Side-chain substitutions in a minibinder for a bacterial glyoxalase-family protein

The target is a bacterial glyoxalase/bleomycin resistance protein/dioxygenase.

Target sequence: MSIESASLTVVTNHLPQTRLFYEAHFGAYSVFDCAWYVVLRFKSSSGQEICLIEPQSGMNVFAGGAFLNLQVKDVDQLHARLSAAGLSPVVPLEDHPWGDRGFGVLDPAGLIVYCYQSIAPAAEFQKYFIINP

Starting binder sequence: MKLRKISREDLPDNIPEVLASMRQIARESGGPLILLEMYEDDDGDLHFVLEDSEGERQTEVAKMPKR

Predicted structure:
């Protein structure tokens, strides 16, 4: 048994704004669009996707309790660019002792997008990262 | 085979299967697709009329589970 693909679908009343958020700030592009359901793909080697849907009968609108993690090549450059575009982080840009440097912004659907870059973990955390192949 | 034009309001029993078909079609095409129209045939299967980035139209058939 193997998983062939995975993606998150976010149910939102703000689909046009949320689509534009990913297209404008993260280079996402639509690969399927029927106005009430959009599949967005990030420009990455693996073609990761996020899907957006307007509420359908029996669906609850996304109400939080999730993060989207985006690993980037240069988190400081991204932070500066988003700040210049008027976005304020809801999670401030910081080094974290478990080995990332990152910040979070809120998308229009209420999903936290955590953008980060790997860094060396602090000495007291290195014991959790020793994994034999 | 007779095709009946439908809208999203006609899909409540089949939403997960419809979305899975749309993702699969997008994956197989490799490019942006815009859904223009949907039809249901006499077997209950769906026909999606799609437009690609070059403006070319195609129809894809999604088989739906028996209700």
């Amino acid at each position: 048994m193997s998983i062939e693909s995975a993606s998150l679908t976010v149910v939102t009343n703000h689909l046009p704004q949320t689509r534009l958020f990913y297209e404008a700030h993260f280079g996402a592009y639509s690969v399927f669009d029927c106005a009430w359901y959009v599949v967005l793909r990030f420009k990455s080697s693996s073609g990761q996707e996020i899907c957006l849907i307007e509420p359908q009968s029996g669906m609850n609108v996304f109400a939080g309790g999730a993060f989207l993690n985006l690993q980037v090549k240069d988190v400081d450059q991204l932070h500066a660019r988003l700040s210049a575009a008027g976005l304020s982080p809801v999670v401030p840009l910081e080094d974290h002792p478990w080995g990332d440097r990152g910040f979070g912004v809120l998308d229009p659907a209420g999903l936290i997008v955590y953008c980060y870059q790997s860094i060396a973990p602090a000495a007291e955390f290195q014991k959790y990262f020793i994994i034999n192949p | 085979m007779k095709l009946r034009k439908i809208s999203r309001e006609d899909l409540p029993d089949n939403i997960p299967e419809v979305l899975a078909s749309m993702r699969q079609i997008a994956r197989e095409s490799g490019g942006p697709l815009i859904l223009l129209e949907m039809y249901e045939d006499d077997d209950g299967d769906l026909h999606f009329v799609l437009e690609d980035s070059e403006g070319e139209r195609q129809t894809e058939v999604a088989k739906m589970p028996k209700r």

All structures and binding outcomes described here are computed predictions, not measurements.

What happens if the binder's Arg8, in a loop, is changed to Phe?

Prediction: Arg8 to Phe is expected to reduce affinity greatly. Arg8 rests against the target's Trp36 and forms a salt bridge with its Glu54. Phe has no charge to offer Glu54, which may explain the loss, although the variant cannot be placed reliably on the target. The starting design remains the current lead.

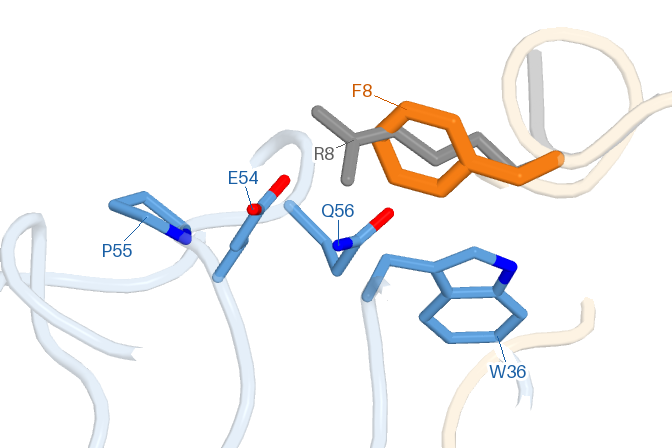
Arg8 to Phe, with the old side chain in gray, the new one in orange, and the target's Trp36, Glu54, Pro55 and Gln56 in blue. These views use one predicted model apiece and draw its polar contacts as dashes; the description keeps to bonds found in a majority of the models.

How does the binder respond to Ala26 to Glu, in its first helix?

Prediction: The variant is a far poorer predicted binder and is set aside. Ala26 fits against the target's hydrophobic Val31 and Phe32. No dependable binding arrangement emerges with Glu, probably because a larger, charged side chain is hard to bury there.

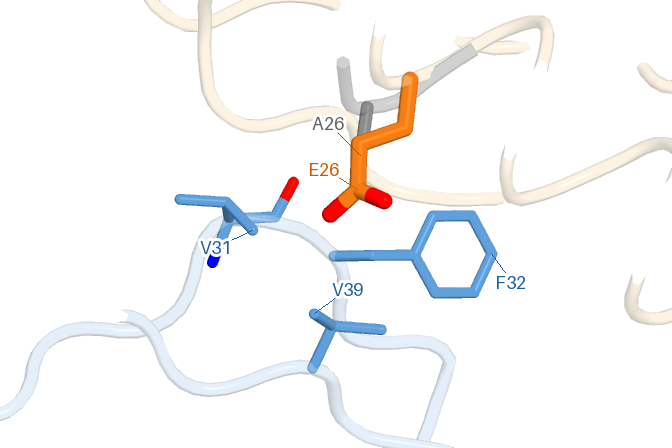
Ala26 to Glu, with the target's Val31, Phe32 and Val39.

What does Leu19 to Phe do in the same binder helix?

Prediction: This substitution is predicted to destabilize the complex severely, so Leu19 stays. Leucine nestles among the target's Trp36, Tyr37 and Ile53. Phe is also hydrophobic, but its rigid ring may be the wrong shape for that space. The variant's position on the target is too uncertain to confirm a clash.

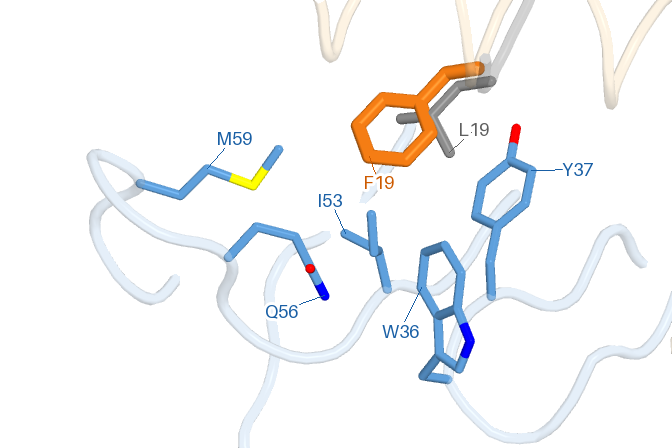
Leu19 to Phe, with the target's Trp36, Tyr37, Ile53, Gln56 and Met59.

What follows from Leu33 to Arg, in the binder's first strand?

Prediction: The variant is expected to be a weaker binder than the current lead. Leu33 makes backbone-to-backbone hydrogen bonds with the target's Val31 and Asp33, pairing one strand with another. Arg has the same backbone groups, yet yields no trustworthy model of the complex. Its long, charged side chain may be unwelcome beside the paired strands.

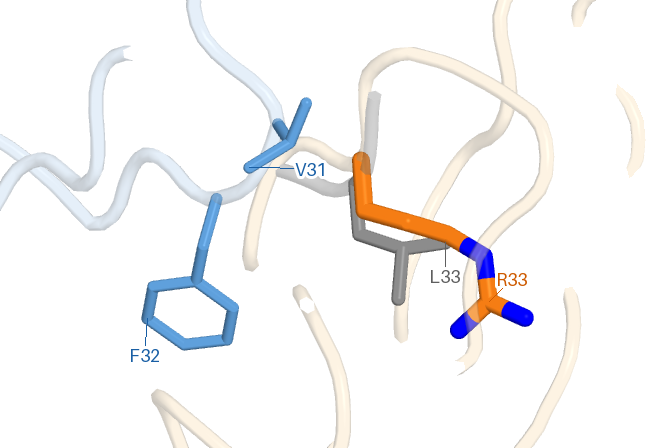
Leu33 to Arg, with the target's Val31 and Phe32.

How does Arg27 to Asn, in the binder's first helix, fare?

Prediction: It is expected to reduce affinity sharply and is not kept. Arg27 only grazes the target's Ser5 and Arg41, and the Asn variant has no well-defined placement. Such faint contacts do not explain so large a loss. One possibility is that Asn, a poorer helix former than Arg, unsettles the helix.

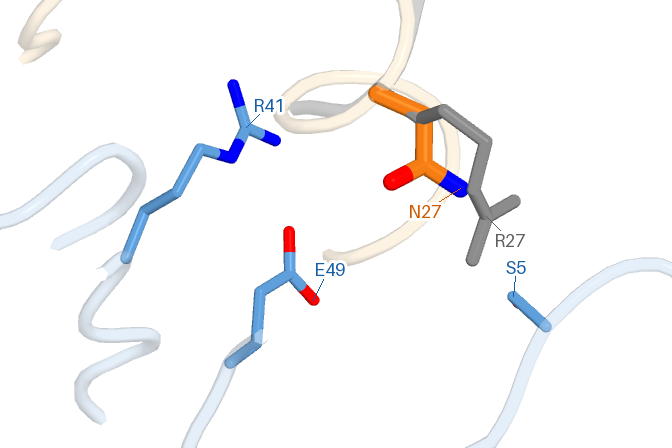
Arg27 to Asn, with the target's Ser5, Arg41 and Glu49.

What is the effect of Met22 to Leu, also in that binder helix?

Prediction: The result is a poorer predicted binder, and Met22 is retained. Methionine lies against the target's Phe32, Cys34, Trp36 and Tyr37, and its flexible, unbranched chain can adapt to aromatic rings. Branched Leu may follow this surface less well, though its own contacts cannot be modelled with confidence.

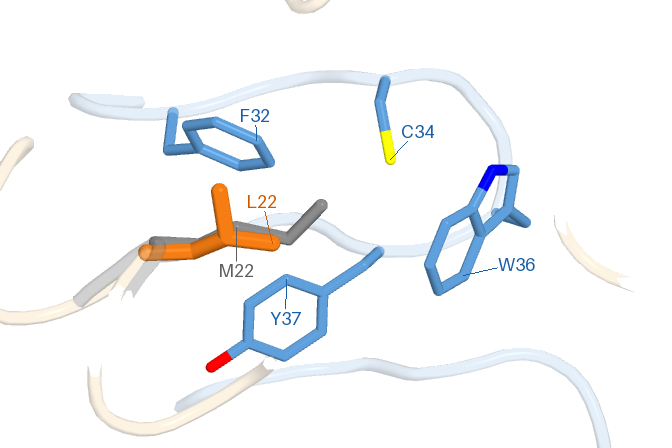
Met22 to Leu, with the target's Phe32, Cys34, Trp36 and Tyr37.

What comes of Pro32 to Ser, in the loop just before the binder's first strand?

Prediction: This substitution is expected to enhance affinity, and the variant becomes the current lead. Pro32 makes only glancing contact with the target's Ser30 and Val31, whereas Ser32 forms a hydrogen bond to the backbone of the target's Ser30. Unlike proline, serine can donate hydrogen bonds, and the added bond plausibly secures the end of the strand pairing.

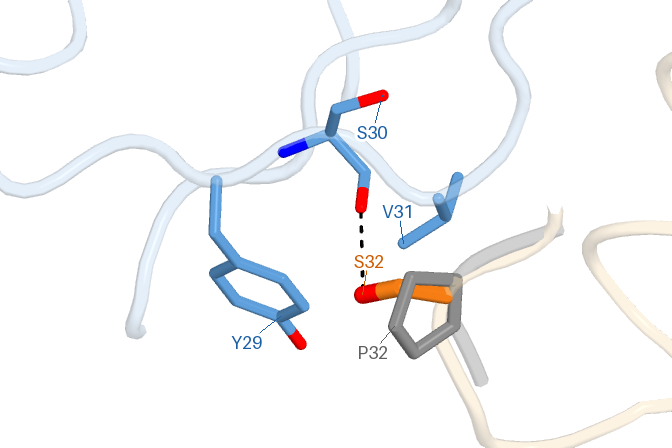
Pro32 to Ser, with the target's Tyr29, Ser30 and Val31.

With Ser32 in place, what does Arg8 to Ser do to the binder?

Prediction: The variant is expected to be a weaker binder, so Arg8 stays. In the current lead, Arg8 touches the target's Trp36, pairs with its Glu54, and forms hydrogen bonds with its Gln56 and the backbone of its Pro55. Ser keeps only the Trp36 contact. It appears to lack the reach and charge for the polar interactions.

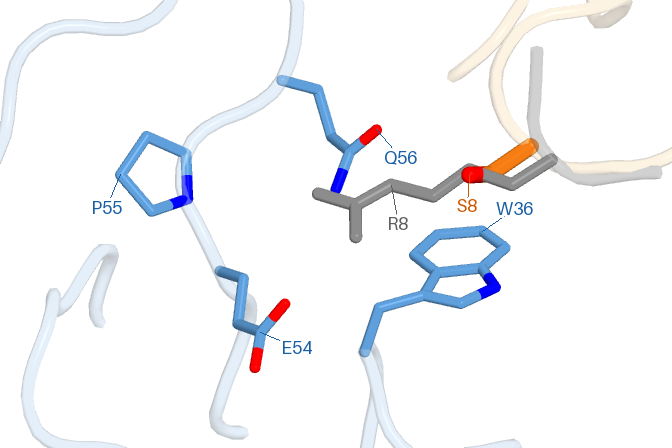
Arg8 to Ser, with the target's Trp36, Glu54, Pro55 and Gln56.

How does Gly31 to Thr, beside Ser32 in the binder's loop, affect the complex?

Prediction: It is predicted to stabilize the complex, and Thr31 joins Ser32 in the current lead. Both Gly and Thr merely brush the target's Val31, so direct contacts do not account for the gain. Threonine allows fewer backbone conformations than glycine and may help hold the loop in its binding shape.

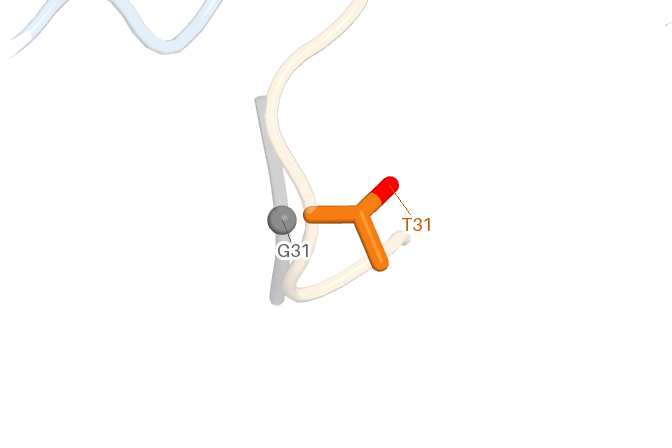
Gly31 to Thr, with no target residue near enough to be drawn.

What happens with Met22 to Val in the binder's first helix?

Prediction: This step is expected to reduce affinity greatly, and the current lead stands. Met22 spans the target's Phe32, Cys34, Trp36 and Tyr37, while the Val variant finds no convincing position on the target. Val is short, branched near the backbone and less suited to helices. Taken with the Leu result, this suggests that the site needs methionine's length and flexibility as well as its hydrophobicity.

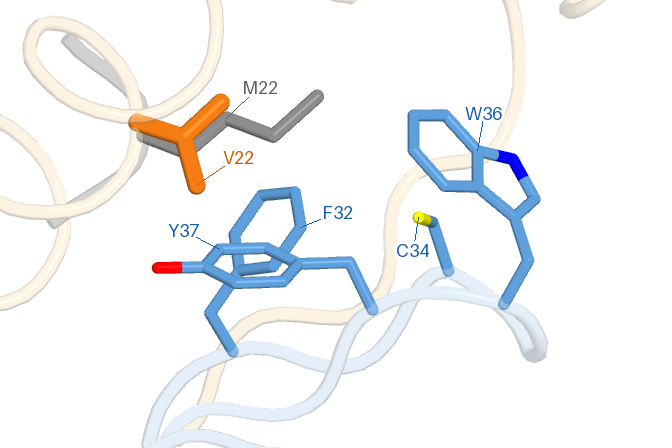
Met22 to Val, with the target's Phe32, Cys34, Trp36 and Tyr37.

What is the outcome of Ile34 to His, in the binder's first strand?

Prediction: The variant is a poorer predicted binder and is dropped. Ile34 has little contact with the target's Asp33, whereas His lies against that residue and forms a hydrogen bond with it. The added contacts therefore do not explain the result. The new bond may fail to repay the cost of stripping water from two polar groups, or His may support the strand less well than beta-branched Ile.

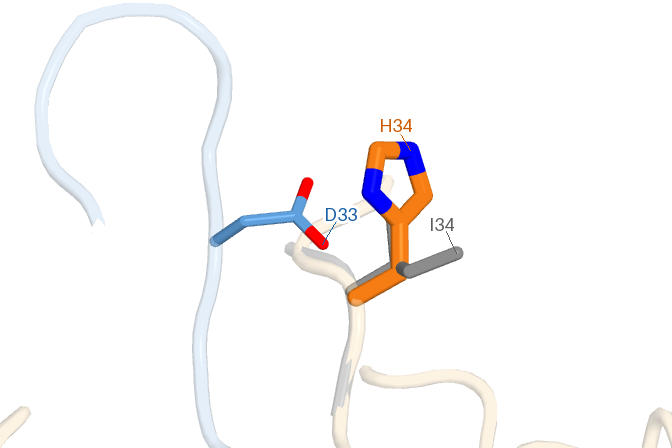
Ile34 to His, with the target's Asp33.

How does Leu33 to Arg fare in a binder that now carries Thr31 and Ser32?

Prediction: It is predicted to destabilize the complex greatly, and Leu33 is kept. Leu33 still pairs its backbone with the target's Val31 and Asp33, and again the Arg variant cannot be positioned reliably. The altered loop does not seem to make a positive charge acceptable on this part of the strand.

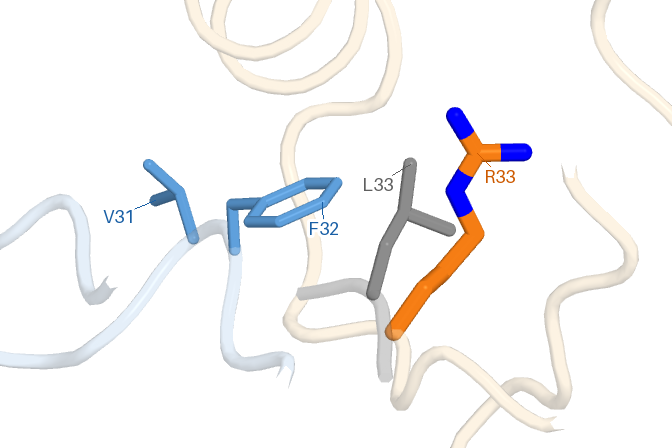
Leu33 to Arg, with the target's Val31 and Phe32.

What does the binder's loop substitution Arg8 to Lys do?

Prediction: Affinity is expected to stay about the same, and the current lead keeps Arg8. In this comparison, both residues lean on the target's Trp36 and form a salt bridge with its Glu54. Set beside Phe and Ser, Lys suggests that what matters here is a long side chain ending in a positive charge.

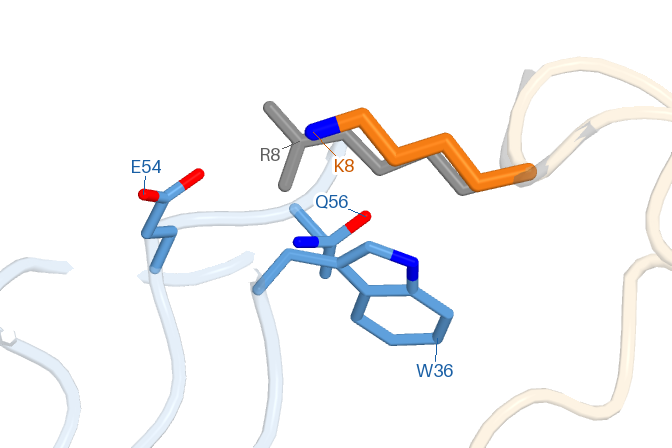
Arg8 to Lys, with the target's Trp36, Glu54 and Gln56.

What follows from Pro16 to Phe, early in the binder's first helix?

Prediction: The variant is expected to be a stronger binder, and Phe16 is carried forward with Thr31 and Ser32. Neither Pro nor Phe keeps up a contact with the target, but the binder's neighboring Ile15 now settles against the target's Gln56. The benefit may thus be indirect, with the replacement of proline letting the nearby backbone adjust.

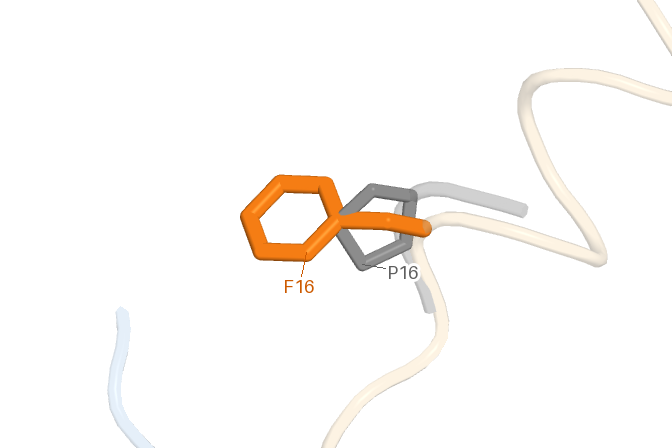
Pro16 to Phe, with no target residue near enough to be drawn.

How does the complex respond to Ser32 to Leu, in the loop before the binder's first strand?

Prediction: This variant is a far poorer predicted binder, so Ser32 stays. Leu contacts the target's Ser30, Val31 and Phe32 but gives up the hydrogen bond to the Ser30 backbone. Elsewhere, binder Phe16 gains contact with target Met59, while binder Met22 parts from target Cys34 and binder Leu35 from target Phe32. The bulkier residue seems to shift the binder, and the new contacts apparently fail to make up for the lost ones.

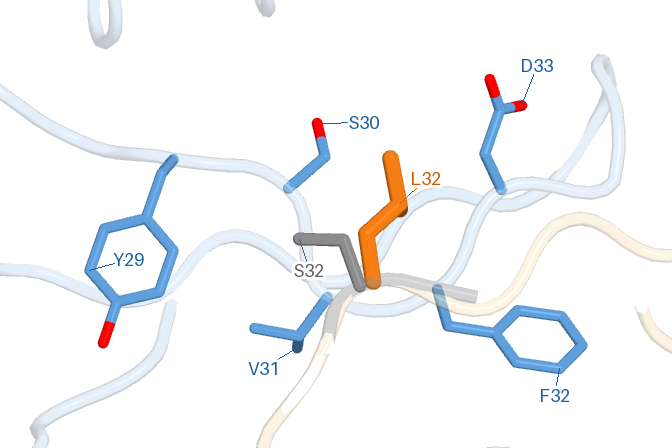
Ser32 to Leu, with the target's Tyr29, Ser30, Val31, Phe32 and Asp33.

What is the effect of Asp13 to Glu, in the loop before the binder's first helix?

Prediction: Expected affinity is essentially unchanged, and Asp13 is retained. Either residue only skims the target's Ser57. Lengthening the side chain by one carbon while keeping its charge probably matters little at the rim of the interface.

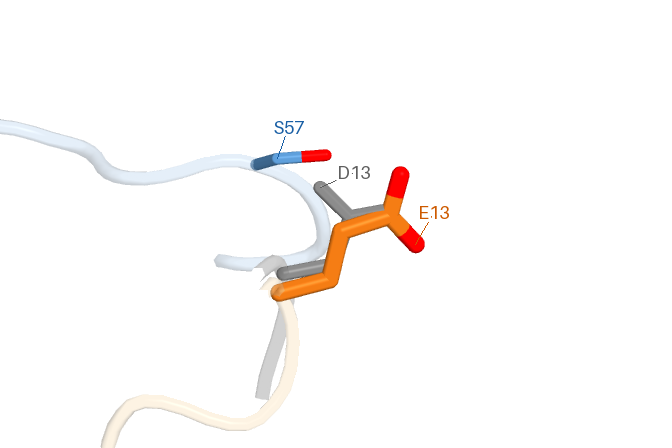
Asp13 to Glu, with the target's Ser57.

What comes of Leu33 to Tyr, in the binder's first strand?

Prediction: The complex is predicted to be about as stable as before, and the current lead keeps Leu33. Tyr preserves the backbone hydrogen bonds with the target's Val31 and Asp33. It also meets the target's Phe32, but the binder's Leu35 loses its contact with that ring, so the two changes may cancel. Since Tyr fits, size alone is unlikely to explain the results with Arg.

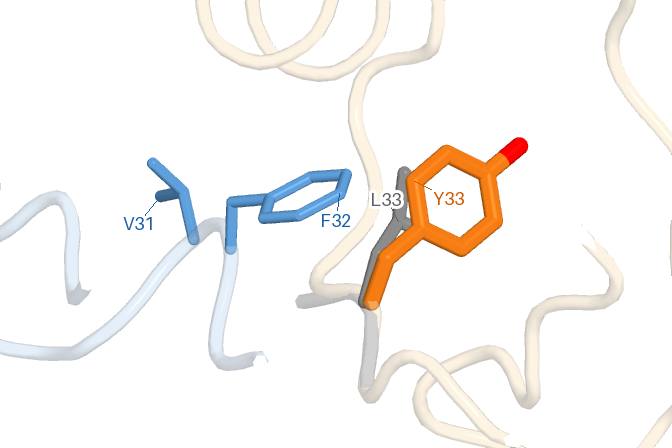
Leu33 to Tyr, with the target's Val31 and Phe32.

How does Ile34 to Thr, in the same binder strand, fare?

Prediction: The variant is a comparable predicted binder, and Ile34 stays. Both residues make only marginal contact with the target's Asp33. Thr is beta-branched like Ile, and His is not, which suggests that supporting the strand matters more here than bonding to Asp33.

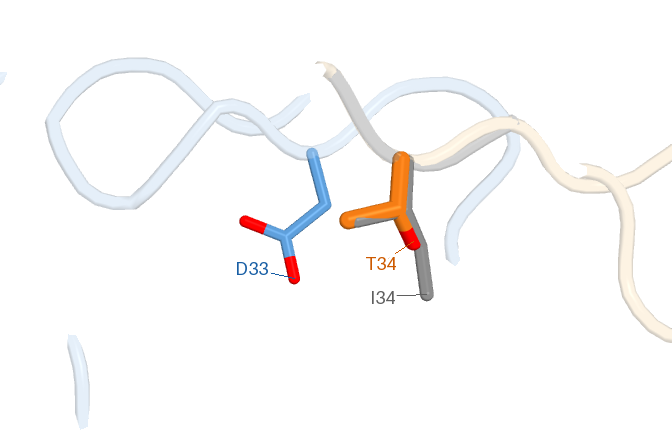
Ile34 to Thr, with the target's Asp33.

The best design in this ranked series combines Pro16 to Phe, Gly31 to Thr and Pro32 to Ser, and is expected to be a far stronger binder than the starting design. Its interface is modelled with confidence.

Final binder sequence: MKLRKISREDLPDNIFEVLASMRQIARESGTSLILLEMYEDDDGDLHFVLEDSEGERQTEVAKMPKR

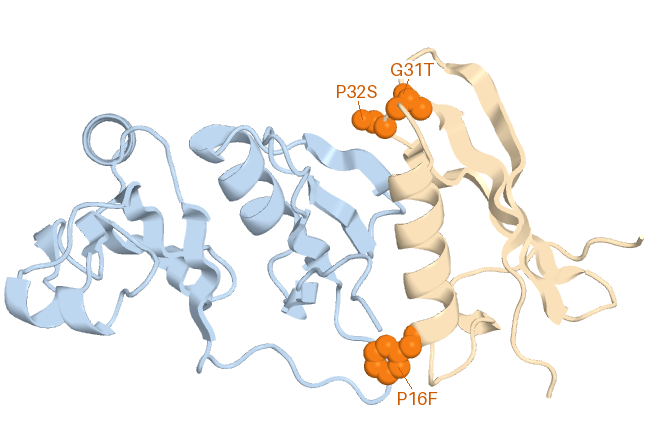
The whole final complex, with the target in pale blue, the binder in pale orange, and the side chains that differ from the start as orange spheres.

For this target, the predictions favor a binder that pairs a strand with the target's Val31 to Asp33 and covers the adjacent aromatic surface with a helix. Binder positions 33 and 35 supply the backbone hydrogen bonds, while binder Leu35 and Leu50 cover the target's Phe32. Position 33 accepts Leu or Tyr, and position 34 accepts beta-branched Ile or Thr. Just before the strand, the predictions prefer Thr to Gly at 31, and a small Ser at 32 that bonds to the backbone of the target's Ser30.

On the binder's helix, the predictions favor closely fitted side chains: Leu19 against the target's Trp36, Tyr37 and Ile53, flexible Met22 across its Phe32, Cys34, Trp36 and Tyr37, and small Ala26 against its Val31. The binder's Arg23 adds a hydrogen bond to the target's Tyr37, though no step tests it. Phe16 and Arg27 are preferred in the binder despite little direct contact. The binder's Leu11 and Ile15 help surround the target's Trp36, and position 8 calls for Arg or Lys to reach the target's Glu54.

The predictions disfavor removing the binder's positive charge at 8, placing Phe at 19, using branched Leu or Val at 22, and introducing charge with Glu at 26 or Arg at 33. They also count against Asn at 27, and against Leu at 32 and His at 34, even though those two make new contacts with the target.